Side-chain changes in a minibinder against a nuclear transport factor 2 family protein

The target was a nuclear transport factor 2 family protein from unclassified Chitinophagaceae, possibly a single domain of it.

Target sequence: MHGLTPTYSASFVMDSAKNTETVLALWQEWKSGDLSKSRSHFADSMAFFLADGSSMMGPTDTLMKGMQAYRGSFTKMEKCWKQFCCVKCTDKNENWVAVWGNEIETNQAGEVDTISLQETWRFNKEGKVNMMFQALRKGVPLLRRVNKLNTEF

Starting binder sequence: HSRRERFRRLIAKIRELLRELRRRIGESKISRRDIEEIMRLLDELERATDPEERRRIIREIYYVAADLGDYVPQENLYIVLMIMIYLPQMME

Folding the sequences together gives this model.
């Protein structure tokens, strides 16, 4: 196309709640343990940048097999959002959702972990997720929440 | 060529967003501390030449930004999101 001098994007507008609803649906499917409904929200290729510093990139069908197996390692899963924000990058035709929340996991040994997460999700021009970036937040619980029930501060 | 220029431009854009956020939130010492930490990390990032070191610093900035979002008023949260949009682009 034309070799115009690019104006690097600072063109963000507030987005509707539609894409946030998709992310929260993905959270519900993660809680349920059956990720089969999640596939339709993703592009054919994905990039996941996980909180532990690892990354998973490639065909979505392949990545989702791994995610389903990993989800299956937990006997209980709760995930609750705290706040979210969504914007559209108008010159790249991309939509972005950021969510802050907590995940409470129970493993096969019955150990309960509470994890404070932040996630940032990118949607392409077809409205499909093609990237997710995950971070742990300060105060990531190392302790089981059940052990804290008998201590008041 | 263009990759390095994009890298510098992204750093400059993030600095601009942090200065704007600092201006809006004023005197909150918790939020201001996180902003200043990201500023210091951006200086370190700009000096770093090793790709693995750069990725580590970018990830560290992202984690501080994620924490910052807990203390920033809702009306300014989109500024934190814009920072978080630019950070992954520096790893591409």
């Amino acid at each position: 196309m034309h070799g115009l001098t690019p104006t690097y994007s600072a063109s963000f507008v507030m987005d509707s709640a539609k894409n946030t609803e998709t992310v929260l649906a993905l959270w519900q499917e993660w809680k349920s343990g059956d990720l089969s409904k999640s596939r339709s929200h993703f592009a054919d290729s994905m990039a996941f940048f996980l909180a532990d510093g690892s990354s998973m990139m490639g065909p979505t069908d392949t990545l989702m097999k791994g995610m389903q197996a990993y989800r299956g390692s937990f006997t209980k899963m709760e995930k609750c959002w705290k706040q979210f924000c969504c914007v559209k990058c108008t010159d790249k035709n991309e939509n972005w959702v950021a969510v802050w929340g907590n995940e409470i996991e129970t493993n096969q040994a019955g150990e309960v972990d509470t994890i404070s997460l932040q996630e940032t999700w990118r949607f392409n021009k077809e409205g499909k997720v093609n990237m997710m970036f995950q971070a742990l937040r300060k105060g990531v619980p190392l302790l089981r929440r059940v052990n804290k029930l008998n201590t008041e501060f | 060529h263009s990759r390095r220029e994009r890298f510098r431009r992204l750093i400059a854009k993030i600095r601009e967003l942090l200065r704007e956020l600092r201006r809006r939130i004023g005197e909150s010492k918790i939020s201001r501390r996180d902003i200043e930490e990201i500023m210091r990390l951006l200086d370190e990032l700009e000096r770093a030449t090793d790709p693995e070191e750069r990725r580590r610093i970018i990830r560290e900035i992202y984690y501080v930004a994620a924490d910052l979002g807990d203390y920033v008023p809702q009306e300014n949260l989109y500024i934190v999101l814009m920072i978080m949009i630019y950070l992954p682009q520096m790893m591409e």

All structures and outcomes were computed predictions, and none was measured in an assay.

The first candidate, Y63F+L81F, likely disfavored complex formation relative to the starting design. In binder helix 3, removing the Tyr63 hydroxyl cost a hydrogen bond to the backbone of target Ala51. In helix 4, Leu81 had rested against target Cys85, Cys86, Val87 and Ala98, whereas Phe81 left Cys86 and reached Trp96, Val97 and Thr120. Either change could have been responsible.

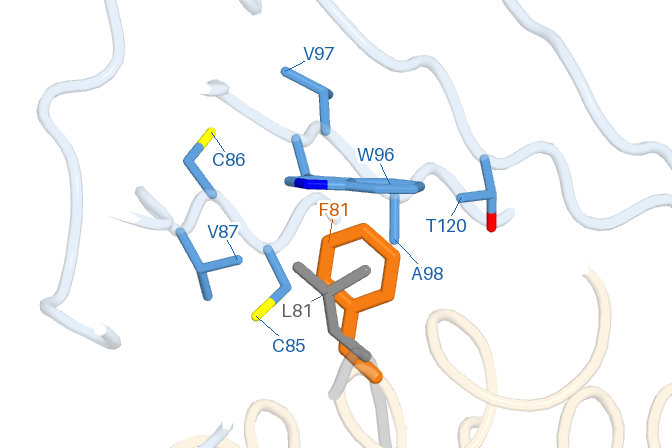
L81F near target Cys85, Val87, Trp96 and Ala98, with the old side chain gray, the new one orange and target residues blue. In every panel, a dashed line is a polar contact in that particular model; the discussion ignores those that don't recur across predictions.

With D70E+Q74M, predicted affinity decreased relative to the current lead, still the starting design. Binder Glu70 kept the salt bridges that Asp70 had made with target Lys82 and Arg137. Met74, however, could not replace the hydrogen bond from Gln74 to the backbone of target Phe84, and binder Asp67 lost its bond to the target Lys138 backbone. These losses may have contributed.

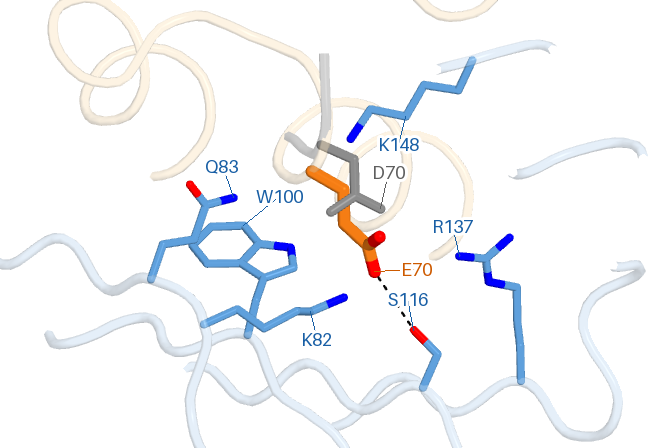
D70E with target Lys82, Trp100 and Arg137.

Given L77Q, the candidate was expected to fall short of the current lead in binding. Leu77 in binder helix 4 had lain against target Gln83, Cys85 and Trp100, but glutamine reached only Cys85. A polar amide was probably a poor substitute for leucine beside the tryptophan ring.

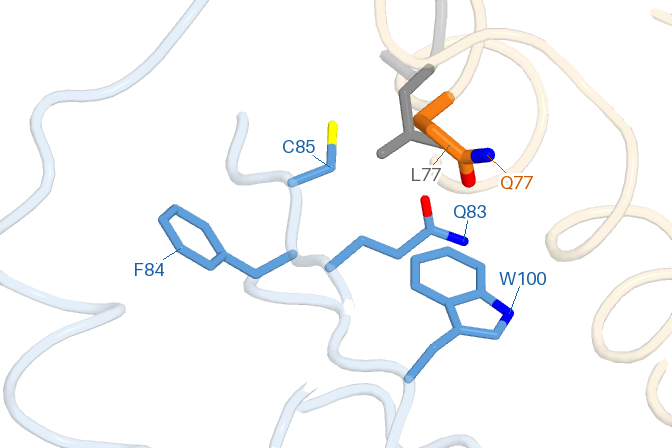
L77Q with target Gln83, Cys85 and Trp100.

L10R was predicted to leave affinity about as it was. Leu10 in binder helix 1 had made no persistent contact with the target. Arg10 came near the similarly charged target Lys92, apparently at little cost.

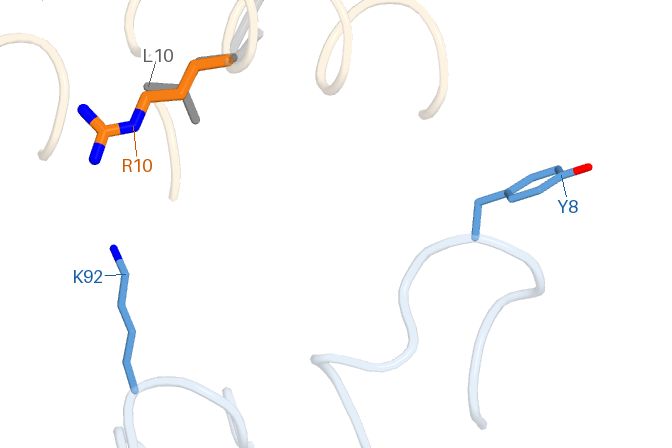
L10R with target Tyr8 and Lys92.

The affinity of the A66D candidate was estimated to be lower than that of the current lead. Ala66 in binder helix 3 had sat against target Gln118 and hydrogen-bonded through its backbone to Trp100. The binder adopted a different pose, in which Asp66 instead formed a salt bridge with target Arg137. The original snug site probably could not accommodate a larger, charged group.

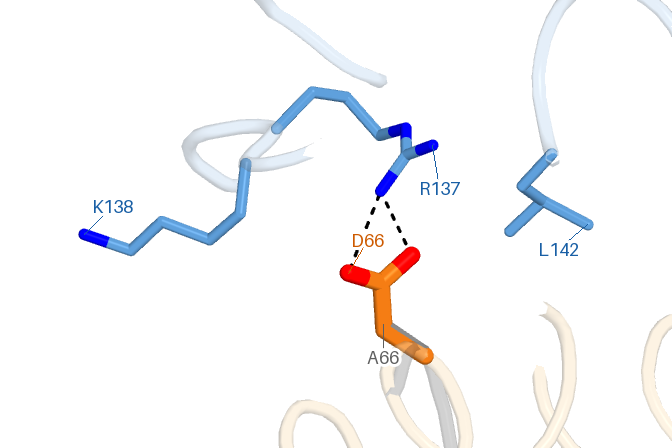
A66D with target Arg137, Lys138 and Leu142, the old binder laid onto the new pose.

D67E+L81F likely disfavored complex formation. Binder Glu67 still touched target Lys138, but lacked the hydrogen bond to its backbone and the contact with Arg137 that Asp67 had made. Phe81 again spread toward target Trp96 and Thr120, and binder Gln74 lost its bond to the target Phe84 backbone. Both candidates containing Phe81 had thus fared worse, which suggested excess bulk, although L81F was never tried alone.

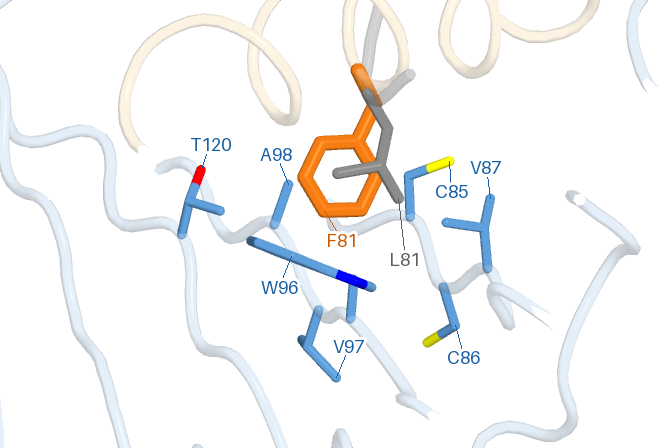
L81F with target Cys85, Val87, Trp96, Ala98 and Thr120.

With Q89R, predicted affinity increased, and this candidate became the current lead. Near the end of binder helix 4, Gln89 had hydrogen-bonded to target Lys92. Arg89 lay along that lysine and formed a salt bridge with target Glu94, a charge pairing that plausibly explained the gain. Binder Arg59 also acquired contacts with target Phe49, Gly53 and Ser55.

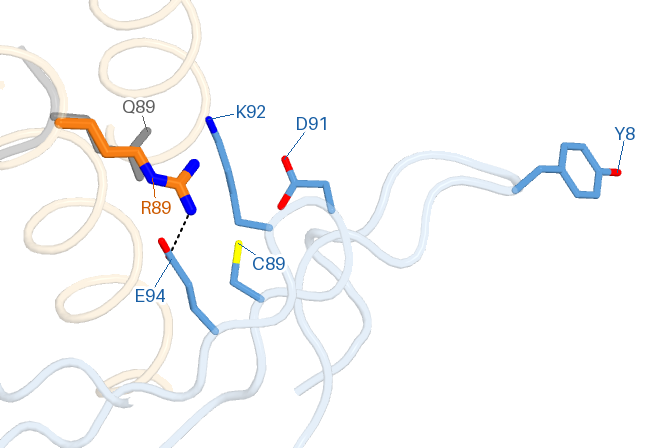
Q89R with target Asp91, Lys92 and Glu94.

Given E75Y, the candidate was expected to roughly equal the current lead in binding. Neither glutamate nor tyrosine at this position in binder helix 4 engaged the target consistently. Binder Arg59 lost its hydrogen bonds to target Gly53 and Ser55 without evident penalty.

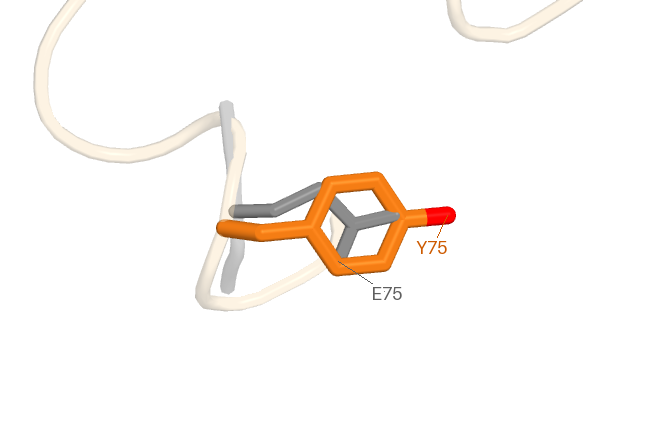
E75Y, with no target residue close enough to be drawn.

R59L was predicted to leave affinity essentially unchanged. Arg59 in binder helix 3 had hydrogen-bonded to target Ser55 and the backbones of Leu50 and Gly53, whereas Leu59 simply leaned on Phe133. The arginine's bonds may have been worth little, or the new hydrophobic contact may have offset their loss. Arg59 was retained.

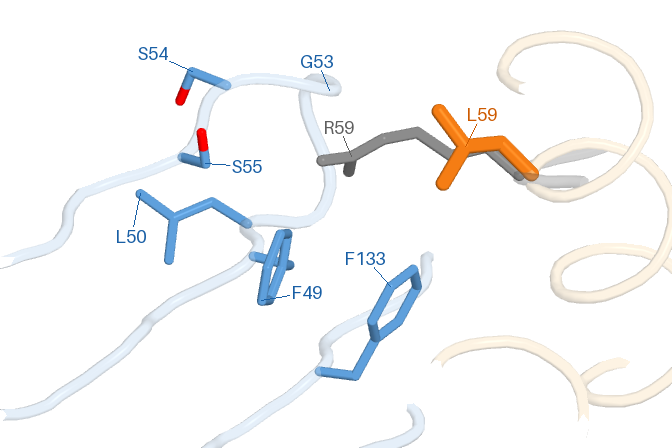
R59L with target Phe49, Leu50, Gly53, Ser55 and Phe133.

The affinity of the Q74S+R89K candidate was estimated to be lower than that of the current lead. Binder Ser74, shorter than glutamine, lost the hydrogen bond to the target Phe84 backbone. Lys89 preserved the salt bridge with target Glu94 but no longer lay along Lys92. As with Q74M, replacing Gln74 accompanied a predicted decline, but its share could not be separated.

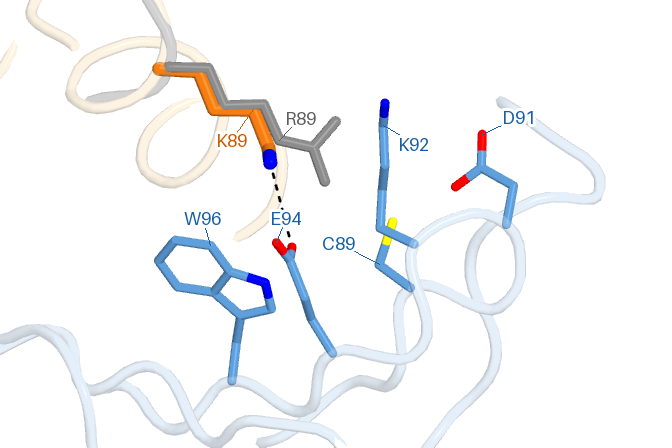
R89K with target Asp91, Lys92 and Glu94.

L81E likely disfavored complex formation, and strongly so. The candidate could not be placed reliably on the target, leaving no new contacts to examine. Binder Leu81 had covered a largely nonpolar strand surface around target Cys85, Val87 and Ala98, where burying a carboxylate would presumably have been costly.

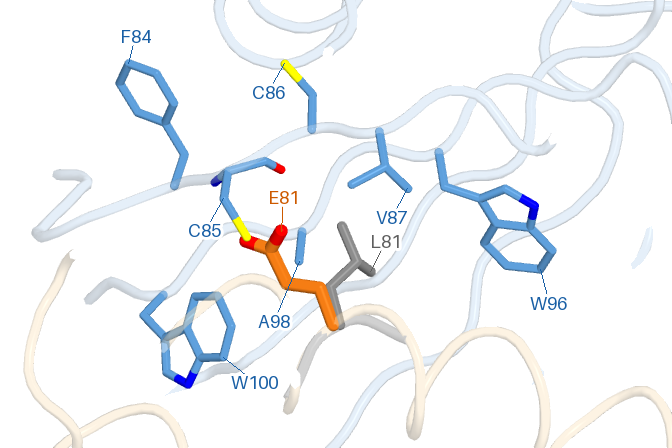
L81E with target Cys85, Val87 and Ala98, the candidate laid onto the earlier design's pose.

With D34Y+Y63L, predicted affinity increased, and the candidate became the current lead, retaining Arg89. Asp34 in binder helix 2 had made no lasting contact, but Tyr34 hydrogen-bonded to the backbones of target Gly139 and Val140 and rested against Leu143. Leu63 gave up the tyrosine's bond to target Ala51 and only grazed Ala135 and Leu136. The pose shifted, and binder Asp67 gained a bond to the target Gly139 backbone. The contacts pointed toward Tyr34 as a source of the gain, but neither change was tried alone.

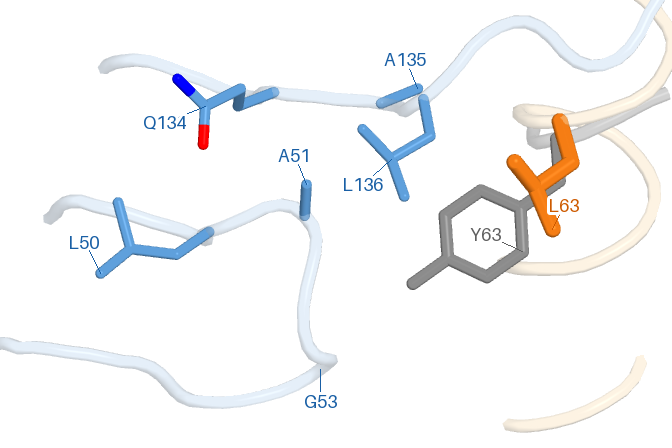
Y63L with target Ala51, Ala135 and Leu136.

Given M91L, the candidate was expected to bind about as well as the current lead. Neither side chain at this position near the binder's C-terminus held a stable contact with the target, and small rearrangements elsewhere had no clear net effect.

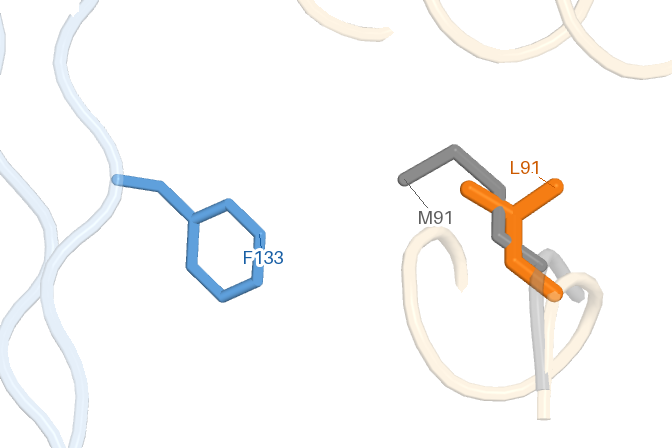
M91L with target Phe133.

A66H was predicted to weaken affinity severely. Binder His66 kept the backbone bond to target Trp100 and the contact with Gln118, and additionally reached Ser116, Leu117, Ala135 and Leu136. However, the pose shifted, and binder Tyr34 and Asp67 lost their bonds to the backbones of target Gly139 and Lys138, respectively. Together with A66D, this suggested that a larger side chain here displaced the binder, whatever contacts it added.

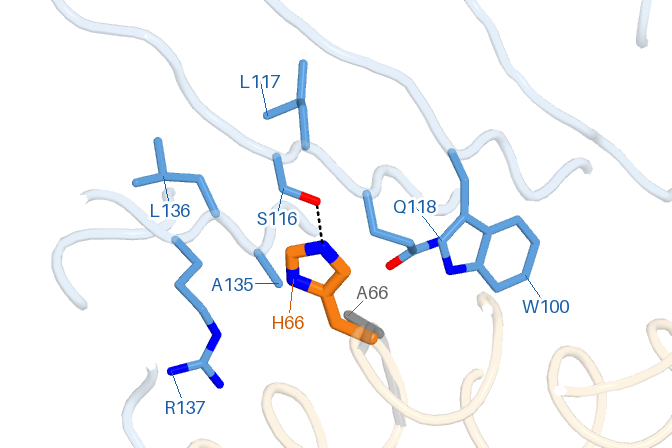
A66H with target Trp100, Ser116, Gln118 and Ala135.

The affinity of the L81K+I85M candidate was estimated to be far lower than that of the current lead, and no dependable binding arrangement emerged. Binder Leu81 and Ile85 had together covered a hydrophobic patch including target Phe12, Val87, Trp96 and Ala98. The similar result with L81E suggested that this patch tolerated neither sign of charge at position 81, although I85M may also have contributed.

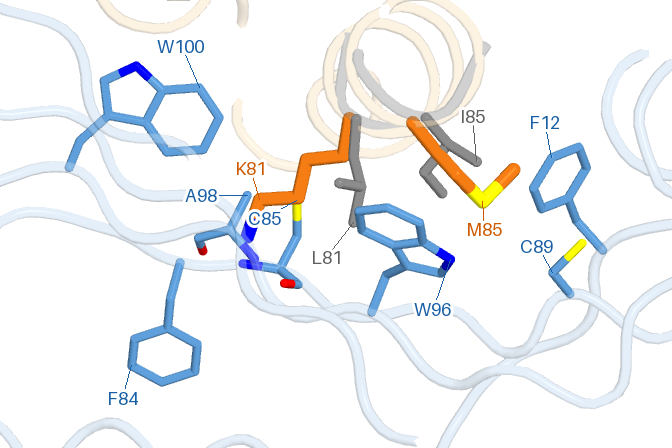
L81K+I85M with target Phe12, Cys85, Trp96 and Ala98, the candidate laid onto the earlier design's pose.

The best design overall carried D34Y+Y63L+Q89R. It was predicted to bind better than the starting design, with a confidently modelled interface.

Final binder sequence: HSRRERFRRLIAKIRELLRELRRRIGESKISRRYIEEIMRLLDELERATDPEERRRIIREIYLVAADLGDYVPQENLYIVLMIMIYLPRMME

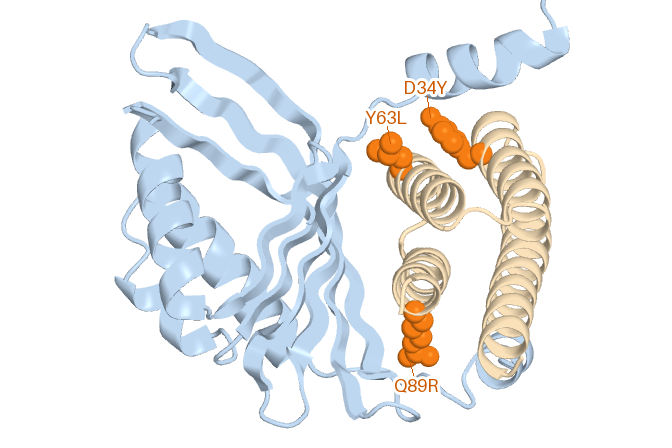
The final complex, with the target pale blue, the binder pale orange and the side chains that differ from the start as orange spheres.

Overall, the predictions favored a hydrophobic face on binder helix 4, with Leu77 against target Trp100 and Leu81 over Cys85, Val87 and Ala98. Binder Met82, Met84, Ile85 and Tyr86 extended this face, though none was changed alone. In helix 3, small Ala66 was preferred beside target Trp100 and Gln118, while the unvaried Tyr62 hydrogen-bonded to target Gln118 and Thr120.

Around this core, the favored binder had Asp67 at the target Lys138 backbone, Asp70 between target Lys82 and Arg137, and Gln74 at the target Phe84 backbone, although replacements for these were tried only in pairs. The predicted gains came from Arg89 facing target Glu94, and from Tyr34 reaching the target's Gly139 to Leu143 segment in combination with Leu63. Binder positions 10, 59, 75 and 91 tolerated the changes tried. The predictions argued against charge, and possibly aromatic bulk, at binder position 81, a polar side chain at 77, and larger side chains at 66.